Researcher: The starting design is an antibody Fv against the phosphocarrier protein HPr from Clostridia.

Target: MVSEKVIVLNPTGLHARPAAQLIKTAAQFKSHIIISKDNQQGSAKSLIALLGLGIRQGTEITVMAEGPDEEDALSSLIELIRSGFGELKSY

Starting design: VH: EVQLVESGGGLVQPKGSLKLSCAASGFTFSSNAMNWVRQAPGKGLEWVARISSKKFNYVTYYADSVKDRFTISRDDSQSMLYLQMNNLKTEDTAMYYCVRIPYTYWGQGTSVTVSS VL: DIQMTQSPASLSASVGETVTITCRASGNIKNYLAWFQQKQGKSPQLLVYNANNLADGVPSRFSGSGSGTQYSLKINSLQPEDFGSYYCQHRDDKSSTFGGGTKLEIK

Here is the predicted structure of the unmutated complex.
């Protein structure tokens, strides 16, 4: 199992559209992937679980992955989250 | 947008050496494992090497066909991936692609020809 | 290590036909298999991941199926842009293995 902490930077947090993007990316991997916030957890492959976590801009979360592609899964999810789901402005 | 741009290919004699580069942009390079994949003219795809990210201690893996002759490396401060190719053989002739996980991000390739 | 055997090596078909390409793994890969399309002179592009999921922007005439050691890519109603080479792939955090490829040519 591998994990990393990351701060959600985009204005809408993990609302419906960013959550759908995260699920789509997570689905590319066979590993079990868990998002954790304040001792609450949900599968990165479940929309209901992700929305139930109430993750907003500025929230620190932990991404955890376990499986044959756990390193790639973690790296891809962290990169997507850091990119801001296409909601961050470039100046 | 993720961009991967390979360079350093060319014509080289057998037993010679060549170093390939891949300039990466549009993502946090240090957080991503990187791969080289090659394709000989008219042939299929062959995975060559992988280097893990900084978090996973830059561990390297090689296909048997290139082991002990090729070295994958990276410079995270410059967002560069490298492939040092030594003791080159005619069967190393191929287009070489830089690839980021997940395998949806491929460069356009750099051509290596090993010929006497 | 897992070996991937892809068949056929080449295939001729007409626009509008349906074709199927297969990959066999030397051991159970638990649907961790991708399909790539490569048009001549271009880099490969992902079509299918995890055996049966279409990548973004891939037309619904493509579909993947299979389990265990045997997997298939099906292309319904071939279009002119579908001719090219196709590869299956299995991977993990250490290595990757491609099938030998299938060249799909216009009849």
């Amino acid at each position: 199992m591998v994990s990393e902490k990351v701060i959600v930077l985009n204005p809408t947090g993990l609302h419906a559209r960013p959550a759908a993007q995260l699920i789509k990316t997570a689905a590319q991997f066979k590993s079990h992937i868990i998002i954790s916030k304040d001792n609450q957890q949900g599968s990165a492959k479940s929309l209901i679980a992700l929305l139930g976590l109430g993750i907003r801009q500025g929230t620190e979360i932990t991404v955890m992955a376990e499986g044959p592609d756990e390193e790639d899964a973690l790296s891809s999810l962290i990169e997507l989250i850091r990119s801001g789901f296409g909601e961050l402005k470039s100046y | 947008e993720v961009q991967l741009v390979e360079s350093g290919g060319g014509l080289v004699q057998p037993k010679g050496s060549l170093k390939l580069s891949c300039a990466a942009s549009g993502f946090t390079f240090s957080s991503n494992a990187m791969n080289w994949v090659r394709q000989a003219p008219g042939k299929g795809l062959e995975w060559v090497a992988r280097i893990s990210s900084k978090k996973f201690n830059y561990v390297t893996y090689y296909a048997d066909s290139v082991k002990d002759r090729f070295t994958i490396s990276r410079d995270d401060s410059q967002s560069m991936l490298y492939l040092q190719m030594n003791n080159l053989k005619t069967e190393d002739t191929a287009m070489y692609y830089c690839v980021r996980i997940p395998y949806t991000y491929w460069g356009q390739g750099t051509s290596v020809t090993v010929s006497s | 290590d897992i070996q991937m055997t892809q068949s056929p090596a080449s295939l001729s078909a007409s626009v509008g036909e349906t074709v199927t390409i297969t990959c066999r793994a030397s051991g159970n890969i638990k649907n961790y298999l991708a399909w790539f399309q490569q048009k001549q002179g271009k880099s490969p592009q992902l079509l299918v991941y995890n055996a049966n999921n279409l990548a973004d922007g891939v037309p619904s005439r493509f579909s993947g199926s299979g389990s265990g050691t045997q997997y298939s890519l099906k292309i319904n109603s071939l279009q002119p842009e579908d001719f090219g080479s196709y590869y299956c792939q299995h991977r993990d955090d250490k290595s990757s293995t491609f099938g030998g490829g299938t060249k799909l040519e216009i009849k």

How does it sit?

Modeller: All structures and binding outcomes here are computed predictions, not measurements. Numbering runs sequentially along each chain. The heavy-chain loops lie along the target's acidic helix, from E71 to R82, and reach the strand at V2 and S3. The light chain meets the start of that helix and the target's stretch from K24 to K30.

Researcher: Light-chain D93 hydrogen-bonds to the backbone of target P68, E70, E71 and D72. Would you expect D93R to help engagement?

Modeller: No, it should hinder it severely. No reliable pose emerges. Despite the nearby acids, aspartate probably caps the helix's exposed backbone amides, which arginine cannot do.

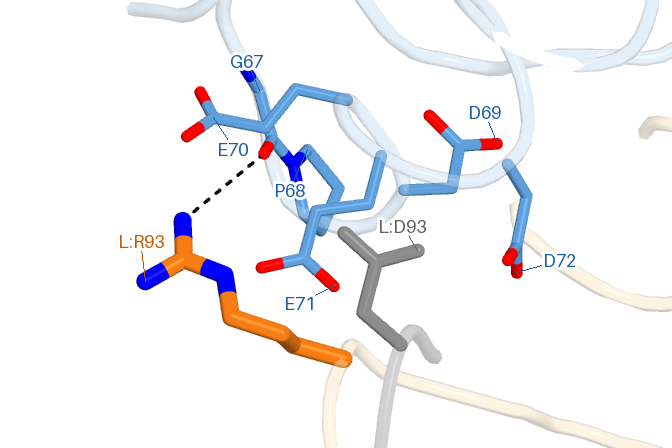
Light-chain D93R, old side chain gray and new orange, with target G67 through D72 in blue. Throughout, dashed lines are the polar contacts of just the one model drawn; the description keeps to bonds found in a majority of the models.

Researcher: Heavy-chain T28 hydrogen-bonds to target E79 through backbone and side chain. If we make T28F, do we lose affinity?

Modeller: No, predicted affinity is about level, so threonine stays. Phenylalanine keeps the backbone bond and rests against target E79 and R82, perhaps just offsetting the lost side-chain bond.

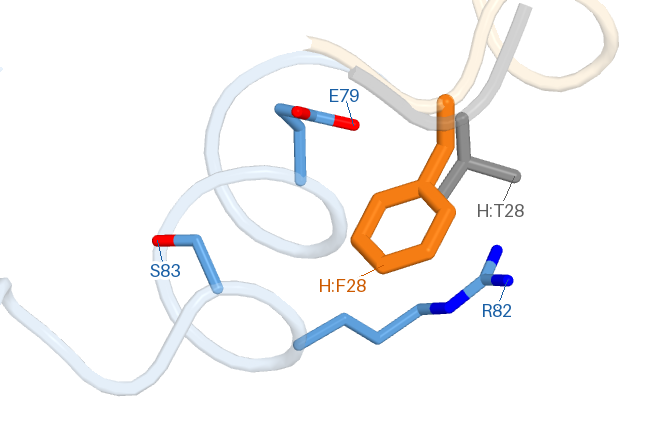
Heavy-chain T28F with target E79, R82 and S83.

Researcher: Heavy-chain F56 lies against target V2 and E71. F56W: good idea or bad for binding?

Modeller: Bad idea; predicted binding drops sharply. The variant's placement is uncertain, but the larger ring may not fit.

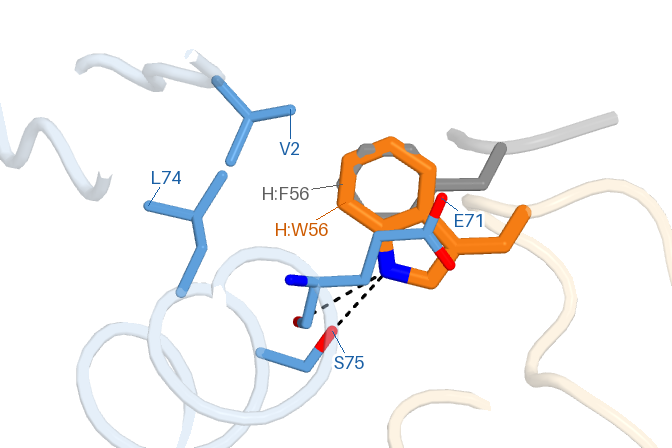
Heavy-chain F56W with target V2, E71, L74 and S75.

Researcher: Back at light-chain D93 and its bonds to the helix backbone, would you expect D93H to help?

Modeller: No, it should hinder engagement. There is no dependable pose, though histidine, like arginine, lacks the negative charge that likely suits this helix end.

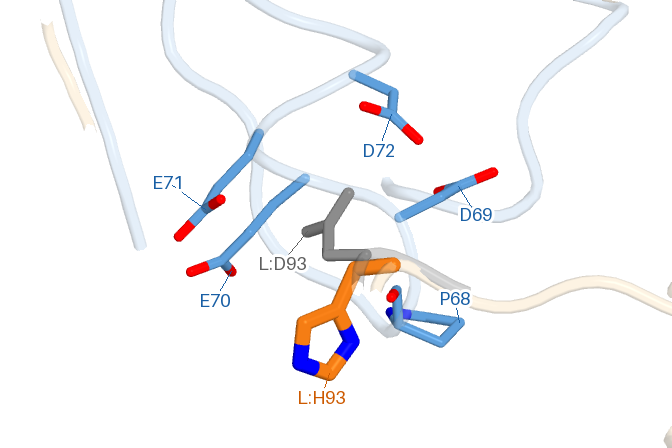
Light-chain D93H with target P68 through D72.

Researcher: Heavy-chain S52 only grazes target E71. Do we lose affinity with S52R?

Modeller: Yes, predicted affinity falls steeply. With no trustworthy pose, I can only suggest that arginine's bulk outweighs any attraction to the acid.

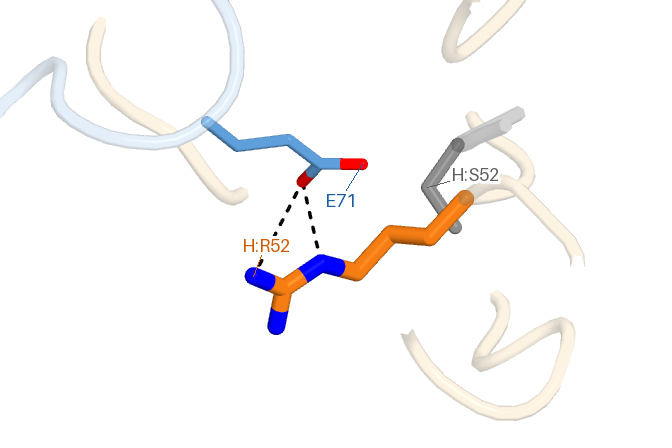
Heavy-chain S52R beside target E71.

Researcher: Heavy-chain S53 brushes target S75. Is S53M a good idea or a bad one?

Modeller: A bad one; modelled binding drops. The contacts are unresolved, but this loop may need a small residue here too.

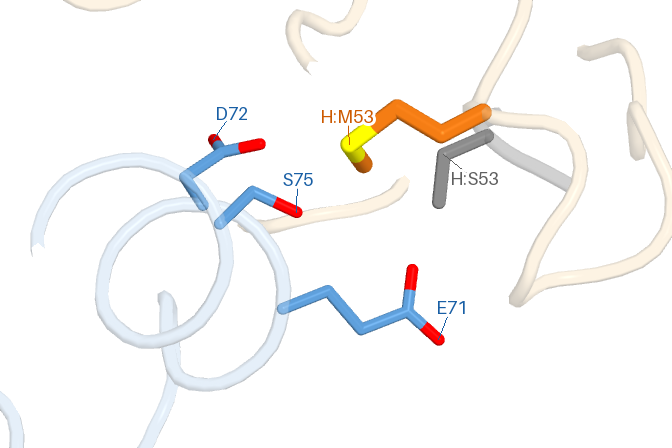
Heavy-chain S53M with target E71, D72 and S75.

Researcher: Heavy-chain N32 scarcely reaches target S75 and E79. Should N32L help the binder engage?

Modeller: Yes, it should help greatly, and this variant replaces the start as the running best. Leucine settles against both residues, probably filling space along the helix. Even polar side chains offer carbon atoms to pack against.

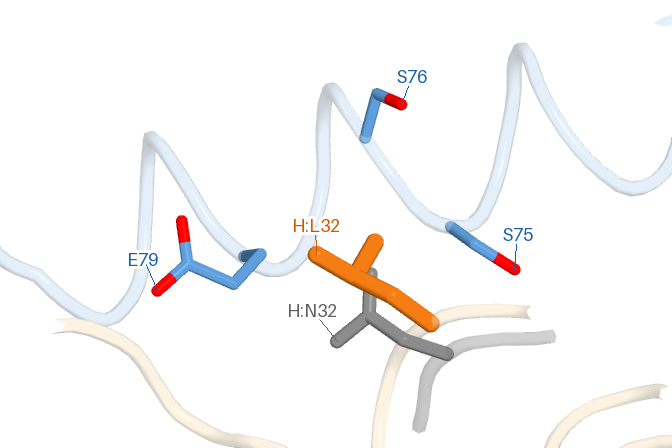
Heavy-chain N32L with target S75, S76 and E79.

Researcher: Light-chain N50 hydrogen-bonds to the backbone of target A27 and touches target K30. Does N50Y cost affinity?

Modeller: Yes, a large loss is predicted. Tyrosine only skims A27, although light-chain Y32 gains contact with target F29. The ring probably cannot reproduce the short amide's backbone bond.

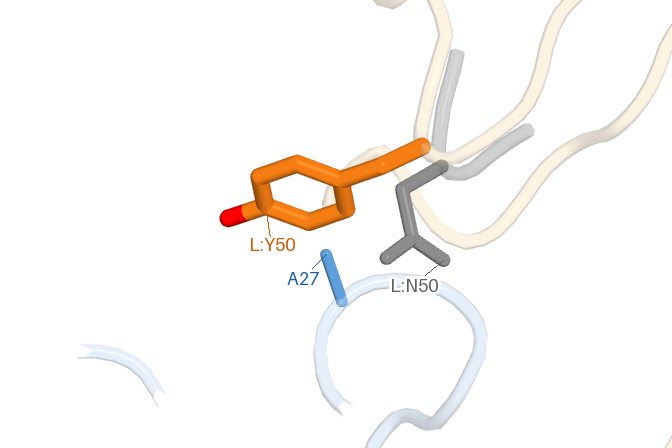
Light-chain N50Y near target A27, with the old binder laid onto the new pose.

Researcher: Heavy-chain K55 bonds to the backbone of target S3 and lies along E4 and L74. K55N: good or bad for binding?

Modeller: Bad; computed binding weakens. Asparagine hydrogen-bonds to target E4 but gives up the other contacts, and light-chain Y32 loses its bond to target D69. Lysine's reach seems to matter.

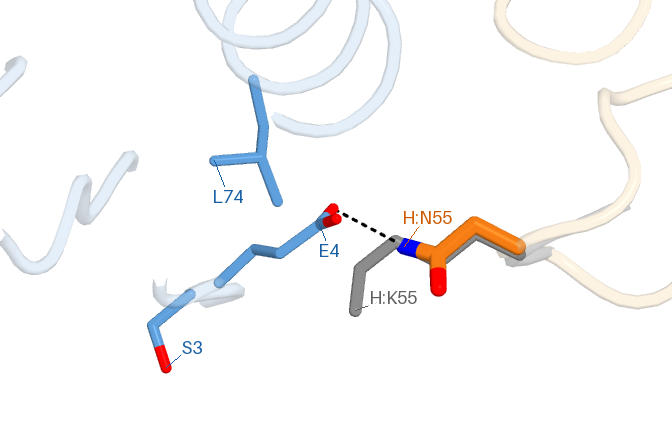
Heavy-chain K55N with target S3, E4 and L74.

Researcher: Light-chain K30 makes a backbone hydrogen bond to the target's own K30. Would you expect light-chain K30Q to help?

Modeller: No, predicted engagement seems unaffected, so lysine stays. Glutamine makes only glancing contact there, suggesting that the bond contributes little.

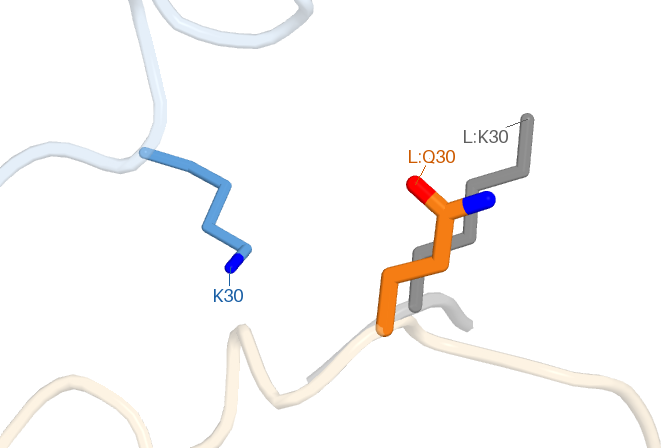
Light-chain K30Q beside target K30.

Researcher: Heavy-chain P102 rests on target F29. If we make P102N, do we lose affinity?

Modeller: Yes, it is expected to fall. Asparagine still meets F29 and adds a hydrogen bond to target Q28, but light-chain D92 loses contact with target P68. Proline's rigid ring may hold the loop in a useful shape.

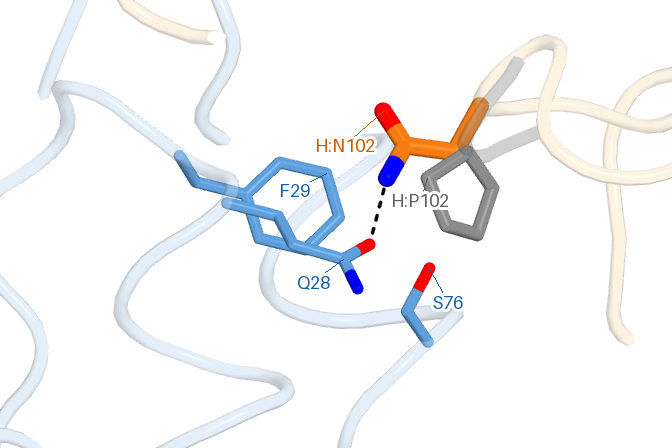
Heavy-chain P102N with target Q28, F29 and S76.

Researcher: Heavy-chain G26 has no consistent contact with the target. G26D: good idea or bad?

Modeller: Neither, really. Predicted binding holds steady, and glycine stays. Aspartate finds no lasting partner either, probably being too far away.

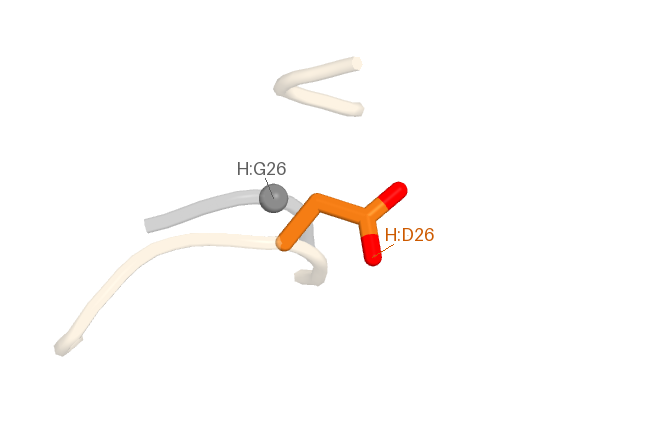
Heavy-chain G26D, with no target residue close enough to draw.

Researcher: Heavy-chain S31 bonds through its backbone to target S75. Would S31E help engagement?

Modeller: Yes, it should, and the swap joins N32L in the running best. Glutamate keeps that bond, leans on target E79 and forms a salt bridge with R82, while heavy-chain T28 gains packing against E79. Pairing with a positive charge on this acidic helix likely explains the gain.

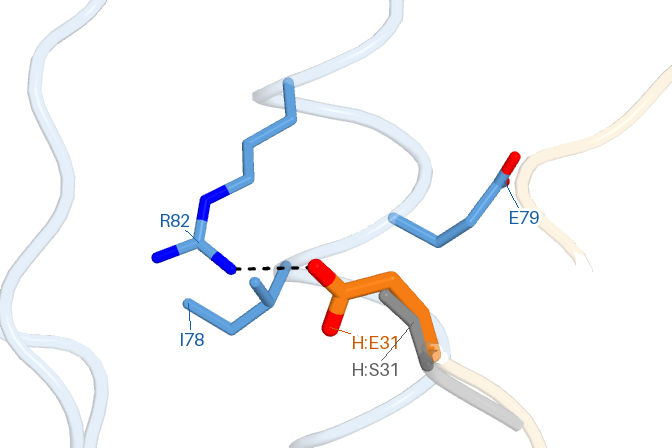
Heavy-chain S31E with target I78, E79 and R82.

Researcher: Heavy-chain T28 now has that packing plus its backbone bond to target E79. Do we lose affinity with T28F in this setting?

Modeller: No, we gain predicted affinity, and the running best takes the swap. Phenylalanine keeps the bond and spreads across target E79, R82 and S83, while heavy-chain E31 adds packing against R82. The same swap is neutral in the starting design, so heavy-chain L32, E31 or both may prepare a seat for the ring.

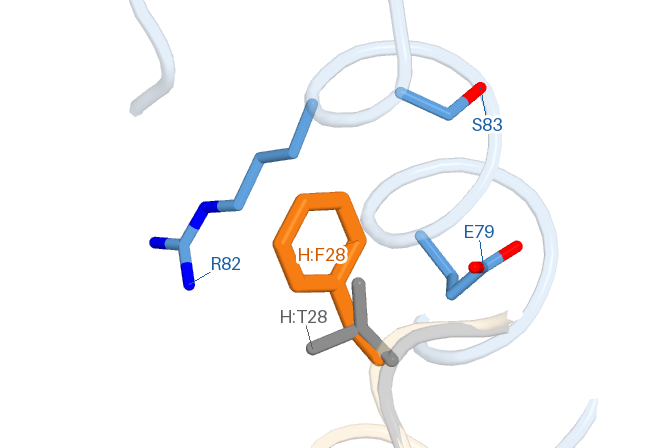
Heavy-chain T28F with target E79, R82 and S83.

Researcher: Returning to heavy-chain P102 on target F29, is P102G a good idea or a bad one?

Modeller: A bad one; modelled binding plunges. Glycine makes no stable contact, and heavy-chain K55 loses its hold on target S3, E4 and L74. As with asparagine, a looser loop may disturb contacts elsewhere, and here the local packing goes too.

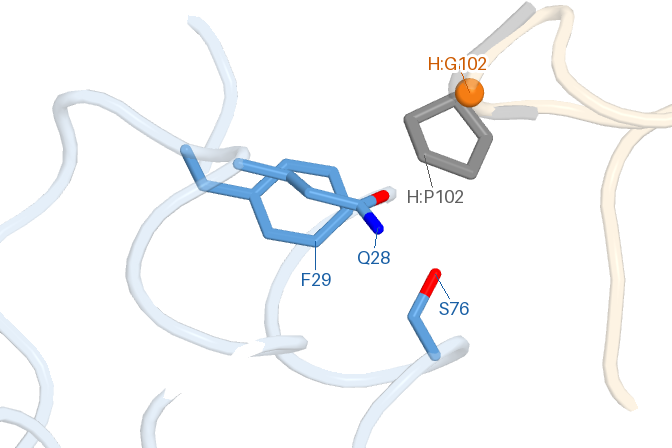
Heavy-chain P102G with target Q28, F29 and S76.

Researcher: Light-chain D56 sits against target K24 in a salt bridge. Would you expect D56E to help?

Modeller: No, engagement is predicted to be much the same, so aspartate stays. Glutamate preserves both packing and bridge, suggesting that either length serves.

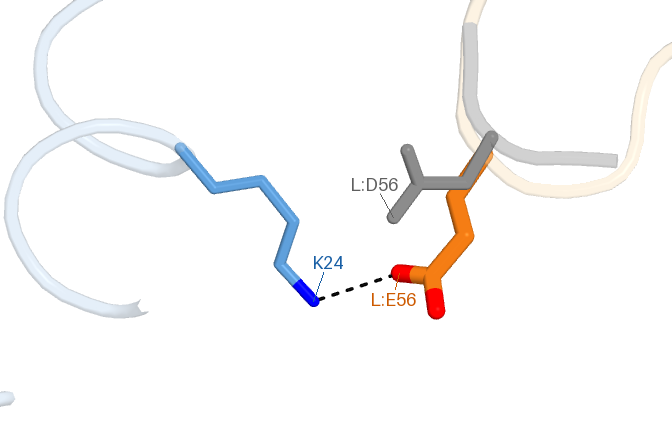
Light-chain D56E beside target K24.

Researcher: Heavy-chain R50 forms a salt bridge with target D72. If we make R50G, do we lose affinity?

Modeller: Yes, predicted affinity falls. Glycine has no regular contact, and heavy-chain K55 again lets go of target S3, E4 and L74. Light-chain R91 pairs with D72 instead, apparently without making up the loss.

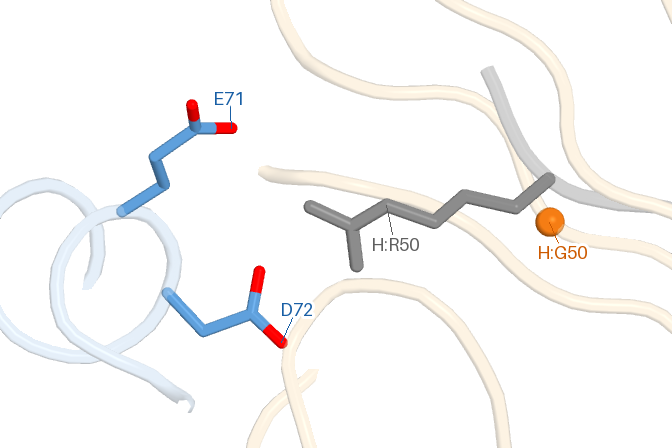
Heavy-chain R50G with target E71 and D72.

Researcher: Which design is best overall?

Modeller: The one with heavy-chain T28F, S31E and N32L. Its interface is modelled with confidence, and it is predicted to bind far better than the start.

Final design: VH: EVQLVESGGGLVQPKGSLKLSCAASGFFFSELAMNWVRQAPGKGLEWVARISSKKFNYVTYYADSVKDRFTISRDDSQSMLYLQMNNLKTEDTAMYYCVRIPYTYWGQGTSVTVSS VL: DIQMTQSPASLSASVGETVTITCRASGNIKNYLAWFQQKQGKSPQLLVYNANNLADGVPSRFSGSGSGTQYSLKINSLQPEDFGSYYCQHRDDKSSTFGGGTKLEIK

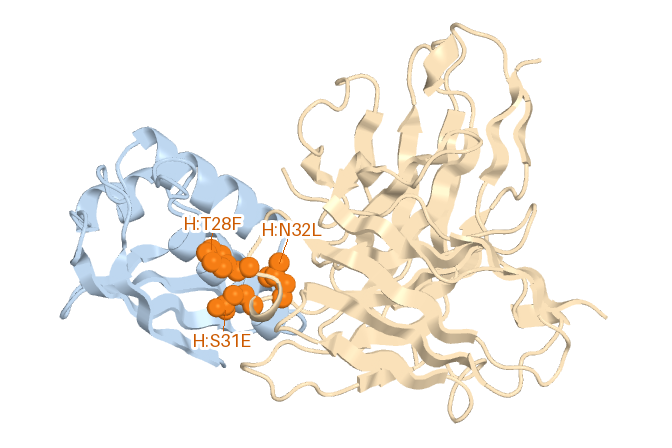
The final complex, target pale blue and binder pale orange, with the changed side chains as orange spheres.

Researcher: What does this target want from a binder?

Modeller: The predictions favor close packing along the target helix from S75 to S83: leucine at heavy-chain 32, glutamate at 31 to pair with target R82 and, with those present, phenylalanine at 28. They favor keeping short polar side chains where the target offers backbone, namely light-chain D93 and N50. On the heavy chain, they favor R50 for its salt bridge, K55 for reach, F56 for fit and P102 for rigidity, though these roles are inferred. Either acid serves at light-chain 56.

They disfavor the bulkier replacements at heavy-chain 52, 53 and 56, and adding positive charge merely because the surface is acidic. Available room and backbone hydrogen bonds appear to count for more than overall charge.